# Reshaping an antibody against an XRE family regulator

The surface this antibody Fv covers is largely helical, with a hydrophobic patch beside a run of acidic side chains. It belongs to an XRE family transcriptional regulator from Bifidobacterium.

Target sequence: MTKELGERIRTLMGEYGITQTQLAKRADVSQSMISKYISGVSEPRADTLANIATVLHTTSAELLGQQKPTIATQYGMVLGFCARHGGDLSEEDVSELITTLLESRRKGPDGPIR

Starting design: VH: QVQLVQSGAEVKKPGSSVKVSCKASGGSLTGFTVSWVRQAPGQGLEYLGWIDMRDGYTKYNEKFKGRVTITADKSTSTAYMELSSLRSEDTAVYYCARSLSYRLLRSPSLNYWGQGTMVTVSS VL: DVVMTQSPLSLPVTLGQPASISCRSSQSLVDSNGVTYLYWFQQRPGQSPRRLIYKVSHRSSGVPDRFSGSGSGTDFTLKISRVEAEDVGVYYCMQSLGGSVTFGQGTKLEIK

Predicted complex (target, then binder):
């Protein structure tokens, strides 16, 4: 659970372009504690987990692995990545991003978050 | 076209360490995942691990855990792979490969490769 | 560990004829969202590997349409509809489910 939680936090940080410094500041948590949560050394309390989830545009349930990411989450991740890194993307990178989004739409079991 | 440029060939003695670098020739690796793969002479491809260049998160092949260290220098947009306690069977070409963000693809896809770095371990 | 098994390991082919390479995984490569993490690479003599196919069937940019990938679950195939001289090399399948990467043994394609 602790390692899996840390991996999900790291995953969502990259997906929304939120740095460790930004996550720490916005969730009101020290950078050292964020590092421990990501590495799986420590587990955040429920209130800290909820703050982290809010910053990462998700829920505590998703971070705990109790709910799959939605198509809306995937779309937001692609848009955020393009905004931050568009200058470094090749045409192949763009094609692969589009393919990834379309496959997530076909395979998403629950539809978009409202 | 994206090209990954690796550091030059190395000749090492058993028991020593080697550190290989990987950098994009134009642009930045910051938004991407860098993987390391090796190929012994006449053999197939063997995966070592990967690093997310933005946050430094690493995942290693357990076979090499304890001997391989993958790092990133964010200021220079350079990835490094260091292999310690070298043996003759570590003689191989070491490749880096770039993938789009681990999270967008949910796994490394290795769409761009470096030229390779020959590491020779001999007594 | 997911074991990737290719067959054949050596594939002599006459120019202009089709070629087919099989790759089998020791467990399903499908994640909880239904995405399948199977890739094909080509390594020409003396060169770095090049990705041909991602996620089972999608050709990478610049890959000729004579290359196609198919399969599901644990059984996958790379096909070359008409082999050309430039296709000589070693072909690898790769899985990356869950971020843990393994390669097949490679299939050496040669012109008879």
């Amino acid at each position: 659970m602790t390692k899996e939680l840390g991996e999900r936090i790291r995953t969502l940080m990259g997906e929304y372009g939120i740095t460790q410094t930004q996550l720490a500041k916005r969730a009101d948590v020290s950078q050292s504690m964020i590092s421990k949560y990501i590495s799986g050394v420590s587990e955040p309390r429920a209130d800290t987990l909820a703050n982290i989830a809010t910053v990462l545009h998700t829920t505590s349930a998703e971070l705990l692995g109790q709910q799959k990411p939605t198509i809306a989450t995937q779309y937001g991740m692609v848009l955020g990545f393009c905004a931050r890194h568009g200058g470094d993307l090749s045409e192949e990178d763009v094609s692969e991003l589009i393919t990834t989004l379309l496959e997530s739409r076909r395979k998403g079991p629950d539809g978009p978050i409202r | 076209q994206v090209q990954l440029v690796q550091s030059g060939a190395e000749v090492k003695k058993p028991g020593s360490s080697v550190k290989v670098s990987c950098k994009a020739s134009g642009g930045s690796l910051t938004g991407f995942t860098v993987s390391w793969v090796r190929q012994a002479p006449g053999q197939g491809l063997e995966y070592l691990g990967w690093i997310d260049m933005r946050d430094g998160y690493t995942k290693y092949n357990e076979k090499f855990k304890g001997r391989v260290t993958i790092t990133a220098d964010k200021s220079t947009s350079t990835a490094y792979m260091e292999l310690s306690s070298l043996r003759s069977e570590d003689t191989a070409v070491y490749y880096c490969a770039r993938s789009l963000s681990y999270r967008l693809l949910r796994s490394p896809s290795l769409n761009y490769w470096g030229q390779g770095t020959m590491v020779t371990v001999s007594s | 560990d997911v074991v990737m098994t290719q067959s054949p390991l050596s594939l002599p082919v006459t120019l202009g004829q089709p070629a087919s390479i099989s790759c089998r995984s020791s467990q399903s490569l499908v994640d909880s969202n239904g995405v399948t993490y199977l890739y094909w690479f080509q390594q020409r003599p003396g060169q770095s590997p090049r990705r041909l196919i991602y996620k089972v069937s999608h050709r990478s940019s610049g890959v000729p349409d004579r290359f196609s990938g198919s399969g599901s679950g644990t059984d996958f195939t790379l096909k070359i509809s008409r082999v050309e001289a430039e296709d000589v090399g070693v072909y690898y399948c790769m899985q990356s489910l869950g971020g843990s990467v393994t390669f097949g043994q490679g299939t050496k394609l040669e012109i008879k």

All structures and binding effects here are computed predictions, not measurements. Antibody residues carry a VH or VL label, and unlabelled residues are the target's. Numbering is sequential along each chain.

## VH S28K/R103F

Q: VH Ser28 in CDR-H1 hydrogen-bonds through its backbone to Asp88, and VH Arg103 in CDR-H3 rests against Leu12. Is S28K/R103F a keep, a cut, or indifferent?

A: Indifferent; predicted binding is flat. The backbone bond survives, needing no particular side chain, while the phenylalanine meets Thr11 and Glu15.

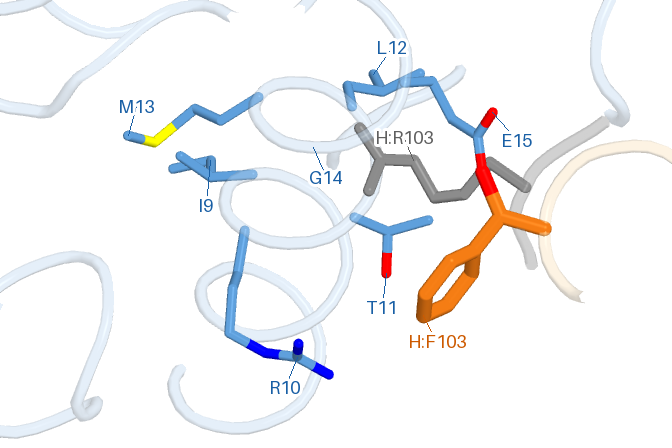
VH R103F near Thr11, Leu12 and Glu15, with the old side chain gray, the new orange and the target blue. The close-ups each come from a single predicted structure, whose polar contacts are dashed; the discussion ignores those that don't recur across predictions.

## VL G34R

Q: VL Gly34 in CDR-L1 grazes Lys107. How does G34R affect recognition?

A: Modelled recognition looks essentially the same. The arginine finds no lasting partner.

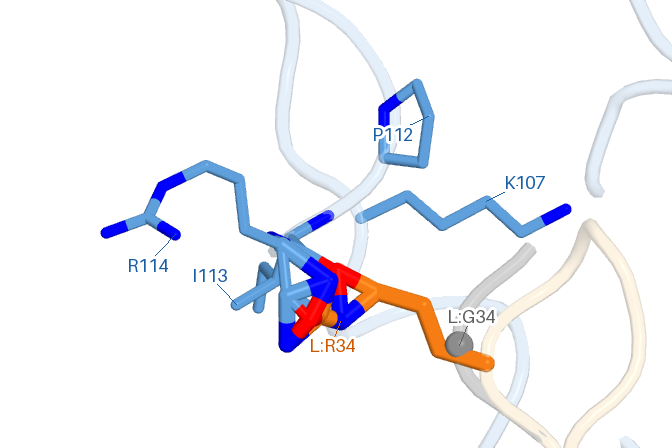
VL G34R near Lys107 and Arg114.

## VL S61K

Q: VL Ser61 in CDR-L2 bonds through its backbone to Glu92. Does S61K undermine binding?

A: No, it is predicted to keep pace. Lysine retains that bond and adds a salt bridge to Glu91, without evident benefit.

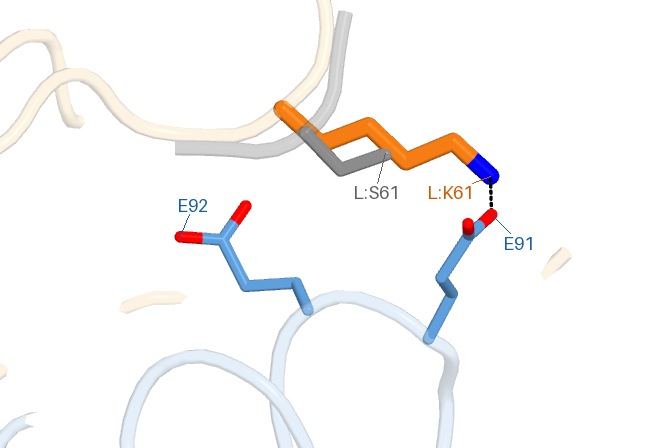
VL S61K beside Glu91 and Glu92.

## VH S28K and VL H58T

Q: VH Ser28 bonds to Asp88, while VL His58 in CDR-L2 touches Thr99 and hydrogen-bonds to Glu103. Would S28K with H58T give a better binder?

A: No, an equivalent one is expected. Threonine only brushes Thr99, suggesting the Glu103 bond is dispensable.

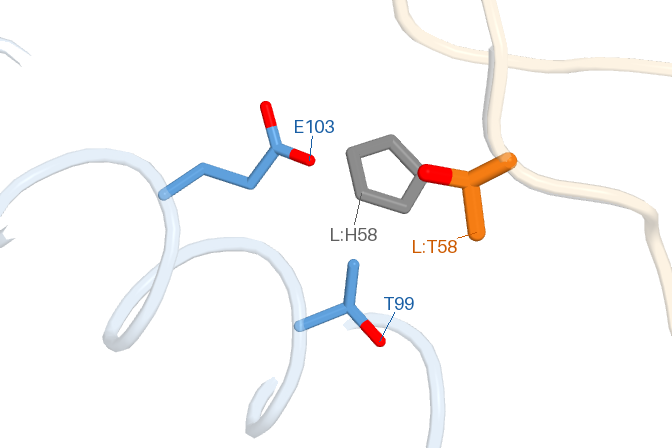
VL H58T near Thr99 and Glu103, with the old binder overlaid.

## VH R103F/L104F

Q: VH Arg103 touches Leu12, and VH Leu104 nestles among Met77, Val78, Phe81 and Leu97. Does R103F/L104F outperform the current lead?

A: No, they perform alike in the prediction, although the pose shifts. VH Phe103 meets Thr11, Leu12 and Met77, while VH Phe104 inherits leucine's partners.

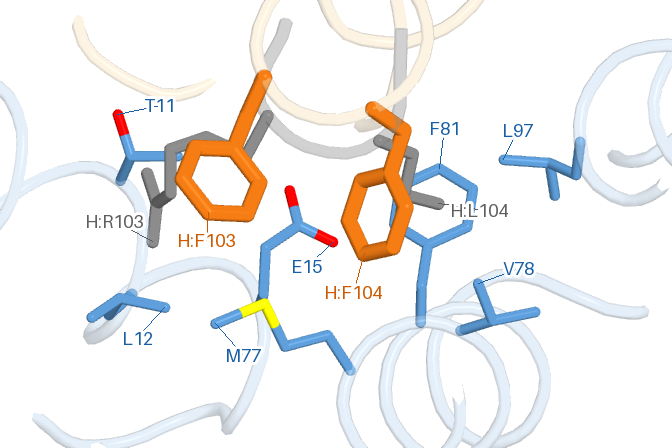
VH R103F/L104F near Leu12, Met77, Phe81 and Leu97.

## VH R54K/R103N

Q: VH Arg54 in CDR-H2 has no stable contact, and VH Arg103 touches Leu12. What is the call on R54K/R103N: keep, cut, or indifferent?

A: Indifferent; computed binding is flat. Asparagine reaches Thr11, Glu15 and Met77. Lysine hydrogen-bonds to His85 but approaches positive Arg84, perhaps cancelling the benefit.

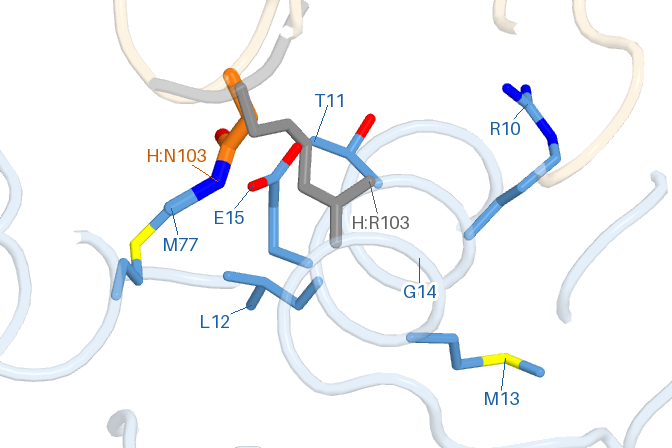
VH R103N near Thr11, Glu15 and Met77.

## VL G34A/S61E

Q: VL Gly34 skims Lys107, and VL Ser61 bonds to Glu92. What does G34A/S61E do to recognition?

A: Predicted recognition hardly changes. Alanine leans on Lys107, and glutamate keeps the backbone bond despite the like charges of Glu91 and Glu92.

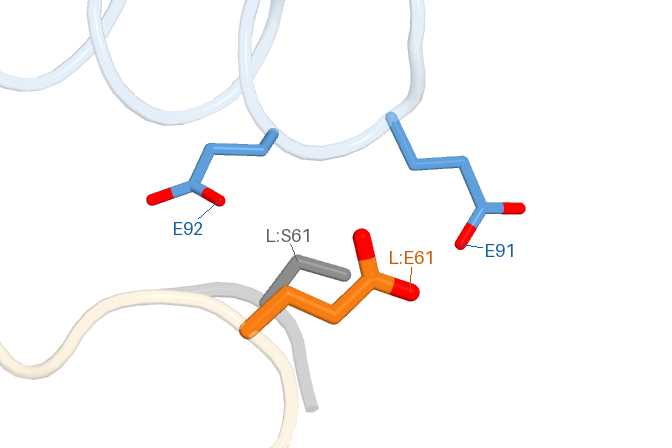
VL S61E beside Glu91 and Glu92.

## VL S32E/S61N

Q: VL Ser32 in CDR-L1 lacks a regular partner, while VL Ser61 holds Glu92. Does S32E/S61N undermine the current lead?

A: No, modelled binding keeps pace. Glutamate stays unengaged and asparagine preserves the backbone bond. The starting design remains the current lead.

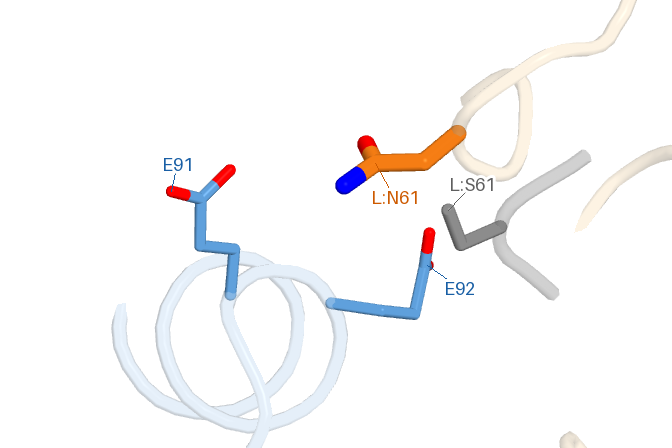
VL S61N beside Glu91 and Glu92.

## VH G31F/D52N

Q: VH Gly31 in CDR-H1 just reaches Phe81 and His85, and VH Asp52 in CDR-H2 has no firm contact. Would ordering G31F/D52N give a better binder?

A: Yes, a better binder is predicted, and it becomes the current lead. Phenylalanine lies against Gly17, Phe81 and His85, while asparagine stays unengaged. The pose shifts, bringing VH Tyr102 onto Phe81 and Leu97 as VH Leu104 leaves Met77, Val78 and Phe81. Added packing or the removal of negative charge near an acidic target could be responsible.

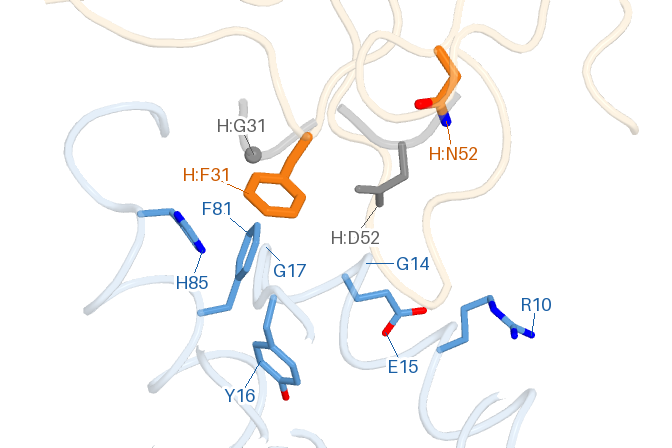
VH G31F/D52N near Gly17, Phe81 and His85.

## VH F31T

Q: VH Phe31 now touches Gly17, Phe81 and His85. Does F31T outperform it?

A: No, their computed binding is alike, so phenylalanine stays. Threonine still reaches Phe81 and His85, suggesting that an aromatic ring is optional.

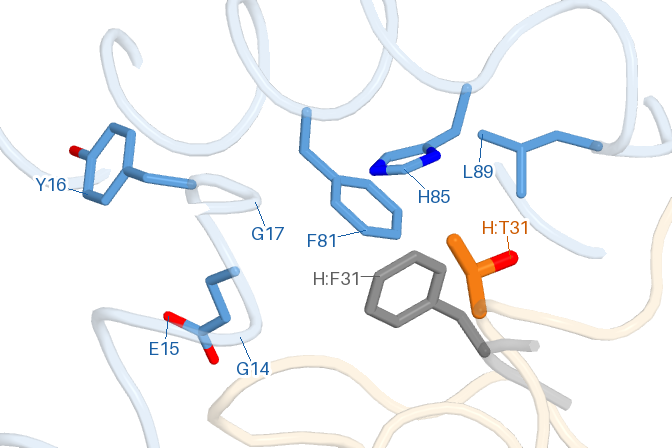
VH F31T near Gly17, Phe81 and His85.

## VH S28L/S109D

Q: VH Ser28 bonds to Asp88, and VH Ser109 in CDR-H3 hydrogen-bonds to Glu96. Keep, cut, or indifferent on S28L/S109D?

A: Cut; predicted binding worsens. Leucine touches Asp88 without the backbone bond, and aspartate faces negative Glu96. Repulsion is a plausible cause, though either replacement may contribute.

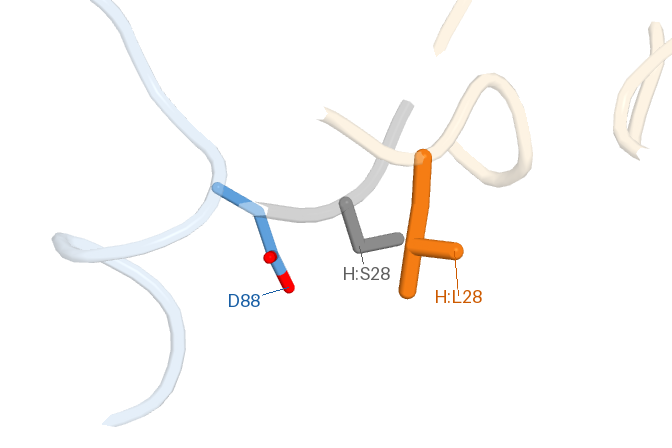
VH S28L beside Asp88.

## VH R54N/R103G

Q: In the current lead, VH Arg54 touches Gly14 and VH Arg103 forms a salt bridge with Glu15. How does R54N/R103G affect recognition?

A: It looks essentially the same in the model. Both contacts disappear, but the glycine backbone bonds to His57. Neither arginine seems essential.

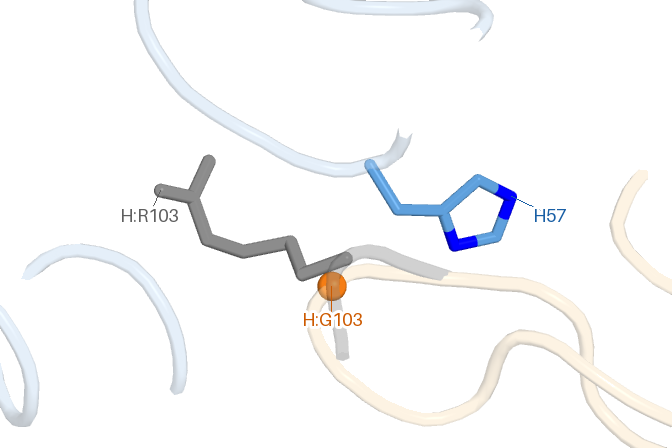
VH R103G near His57, with the old binder overlaid.

## VH F32E/R98V

Q: VH Phe32 in CDR-H1 covers Asp88, Leu89 and Asp93, and VH Arg98 in CDR-H3 forms a salt bridge with Asp93. Does F32E/R98V undermine the current lead?

A: Yes, it undermines predicted binding. Valine loses the bridge, and glutamate gives up the ring's packing while approaching Asp93. Together they probably turn attraction into repulsion.

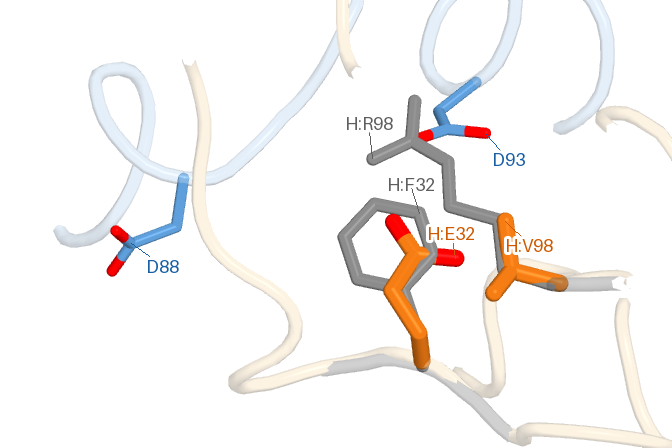
VH F32E/R98V near Asp88 and Asp93, with the old binder overlaid.

## VH S107T and VL V35I

Q: VH Ser107 in CDR-H3 has no settled partner, while VL Val35 in CDR-L1 touches Thr100 and Ser104. Would S107T with V35I give a better binder?

A: Yes, better binding is expected, and both carry forward. Isoleucine keeps valine's partners. Threonine meets Tyr16, which also gains packing from VH Trp50 and a hydrogen bond from VH Asn52. Enclosing Tyr16 may explain the gain, but neither replacement is tested alone.

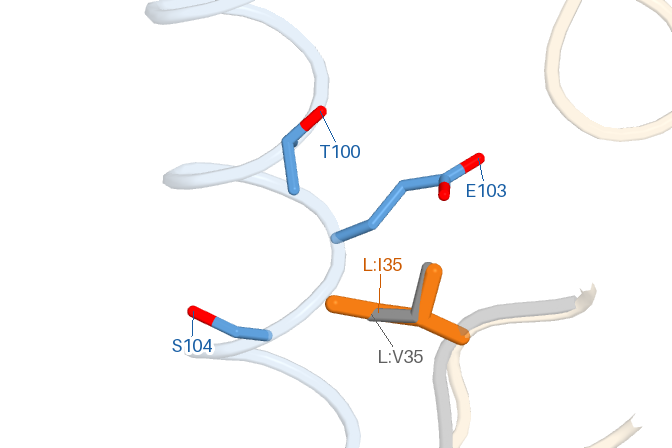
VL V35I near Thr100, Glu103 and Ser104, with the old binder overlaid.

## VH Y57I

Q: VH Tyr57 in CDR-H2 hydrogen-bonds to the Gly17 backbone and touches Ile18, Gln22 and Arg26. Does Y57I outperform the current lead?

A: Yes, it outperforms in predicted binding and takes over. Isoleucine retains Ile18 and Arg26, while VH Lys59 picks up the Gly17 bond. VH Leu104 reaches Leu101, and the VH Leu105 backbone bonds to His57. The smaller side chain may let the loops settle more snugly.

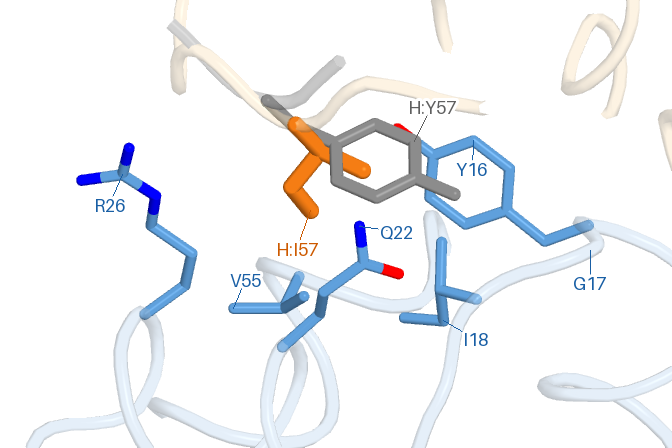
VH Y57I near Gly17, Ile18, Gln22 and Arg26.

## VL N33P/G98Y

Q: VL Asn33 in CDR-L1 brushes Lys68, Glu103, Ser104 and Lys107, and VL Gly98 in CDR-L3 bonds backbone to backbone with Glu15. Is N33P/G98Y a keep, a cut, or indifferent?

A: Cut; modelled binding worsens. Proline gains a backbone bond with Arg105, while tyrosine touches Gly14 and loses the Glu15 bond. VH Phe32 and VH Arg98 lose contacts with Asp88 too, so added bulk or stiffness may disturb the wider fit.

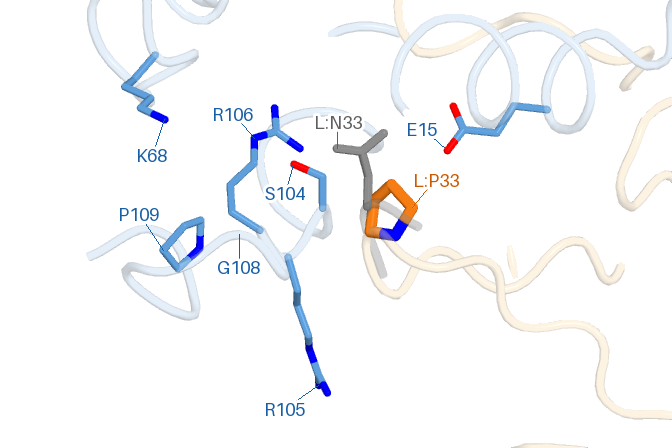
VL N33P near Lys68, Ser104 and Arg105.

## VH Y102F/R106P

Q: In CDR-H3, VH Tyr102 rests on Phe81 and Leu97, while VH Arg106 touches Tyr16 and hydrogen-bonds to the Leu56 and His57 backbones. What does Y102F/R106P do to recognition?

A: Predicted recognition suffers badly. Phenylalanine keeps tyrosine's partners and adds Met77 and Val78, but proline holds nothing, and the bond between VH Asn52 and Tyr16 disappears. Losing arginine's hydrogen bonds and constraining the loop seems the likelier cause, though the replacements are not separated.

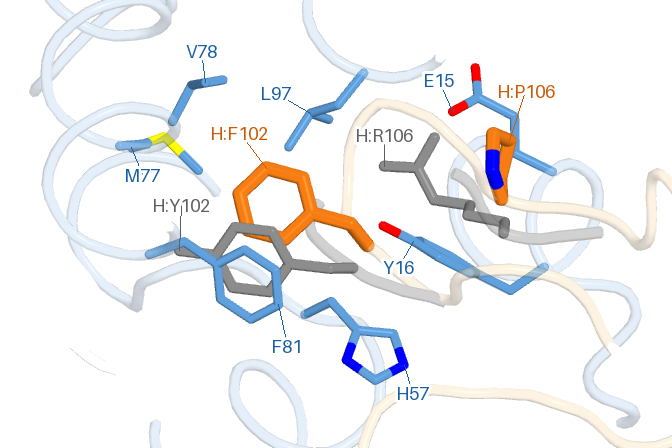
VH Y102F/R106P near Tyr16, His57, Phe81 and Leu97.

## What this target wants

The best design combines VH G31F/D52N/Y57I/S107T with VL V35I. It is predicted to bind far better than the start, with moderate confidence in its modelled interface.

Final design: VH: QVQLVQSGAEVKKPGSSVKVSCKASGGSLTFFTVSWVRQAPGQGLEYLGWINMRDGITKYNEKFKGRVTITADKSTSTAYMELSSLRSEDTAVYYCARSLSYRLLRTPSLNYWGQGTMVTVSS VL: DVVMTQSPLSLPVTLGQPASISCRSSQSLVDSNGITYLYWFQQRPGQSPRRLIYKVSHRSSGVPDRFSGSGSGTDFTLKISRVEAEDVGVYYCMQSLGGSVTFGQGTKLEIK

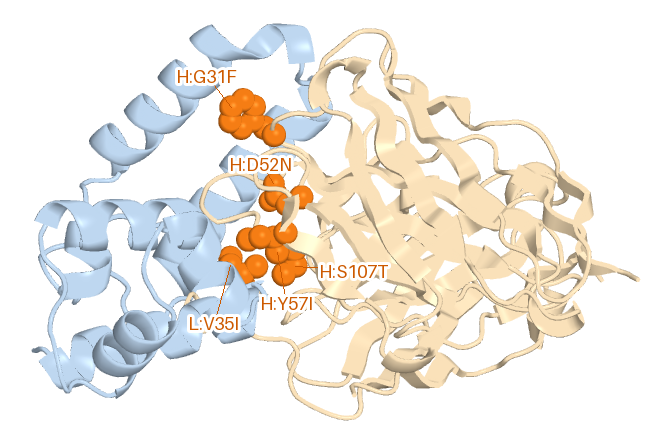
The final complex, with the target pale blue, the binder pale orange and changed side chains as orange spheres.

The predictions favor hydrophobic cover for Phe81 and Leu97, supplied by VH Phe31, VH Leu100 and VH Tyr102, although threonine also serves at VH position 31. Around Tyr16, they favor VH Trp50, VH Asn52 and VH Thr107 together, with VH Arg106 donating hydrogen bonds to the nearby target backbone. Against Ile18 and Arg26, VH Ile57 is preferred to tyrosine, the only gain traced to a single replacement.

Along the acidic stretch, they favor positive charges and hydrogen-bond donors: VH Arg98 at Asp93, backed by packing from VH Phe32, VL Arg51 at Glu92 and Glu96, and VH Ser109 at Glu96. VH position 103 and VL position 61 tolerate varied side chains without a gain.

The changes to avoid, each seen only within a pair, are acidic residues at VH positions 32 and 109, loss of the arginines at VH positions 98 and 106, and proline at VL position 33 combined with bulk at VL position 98.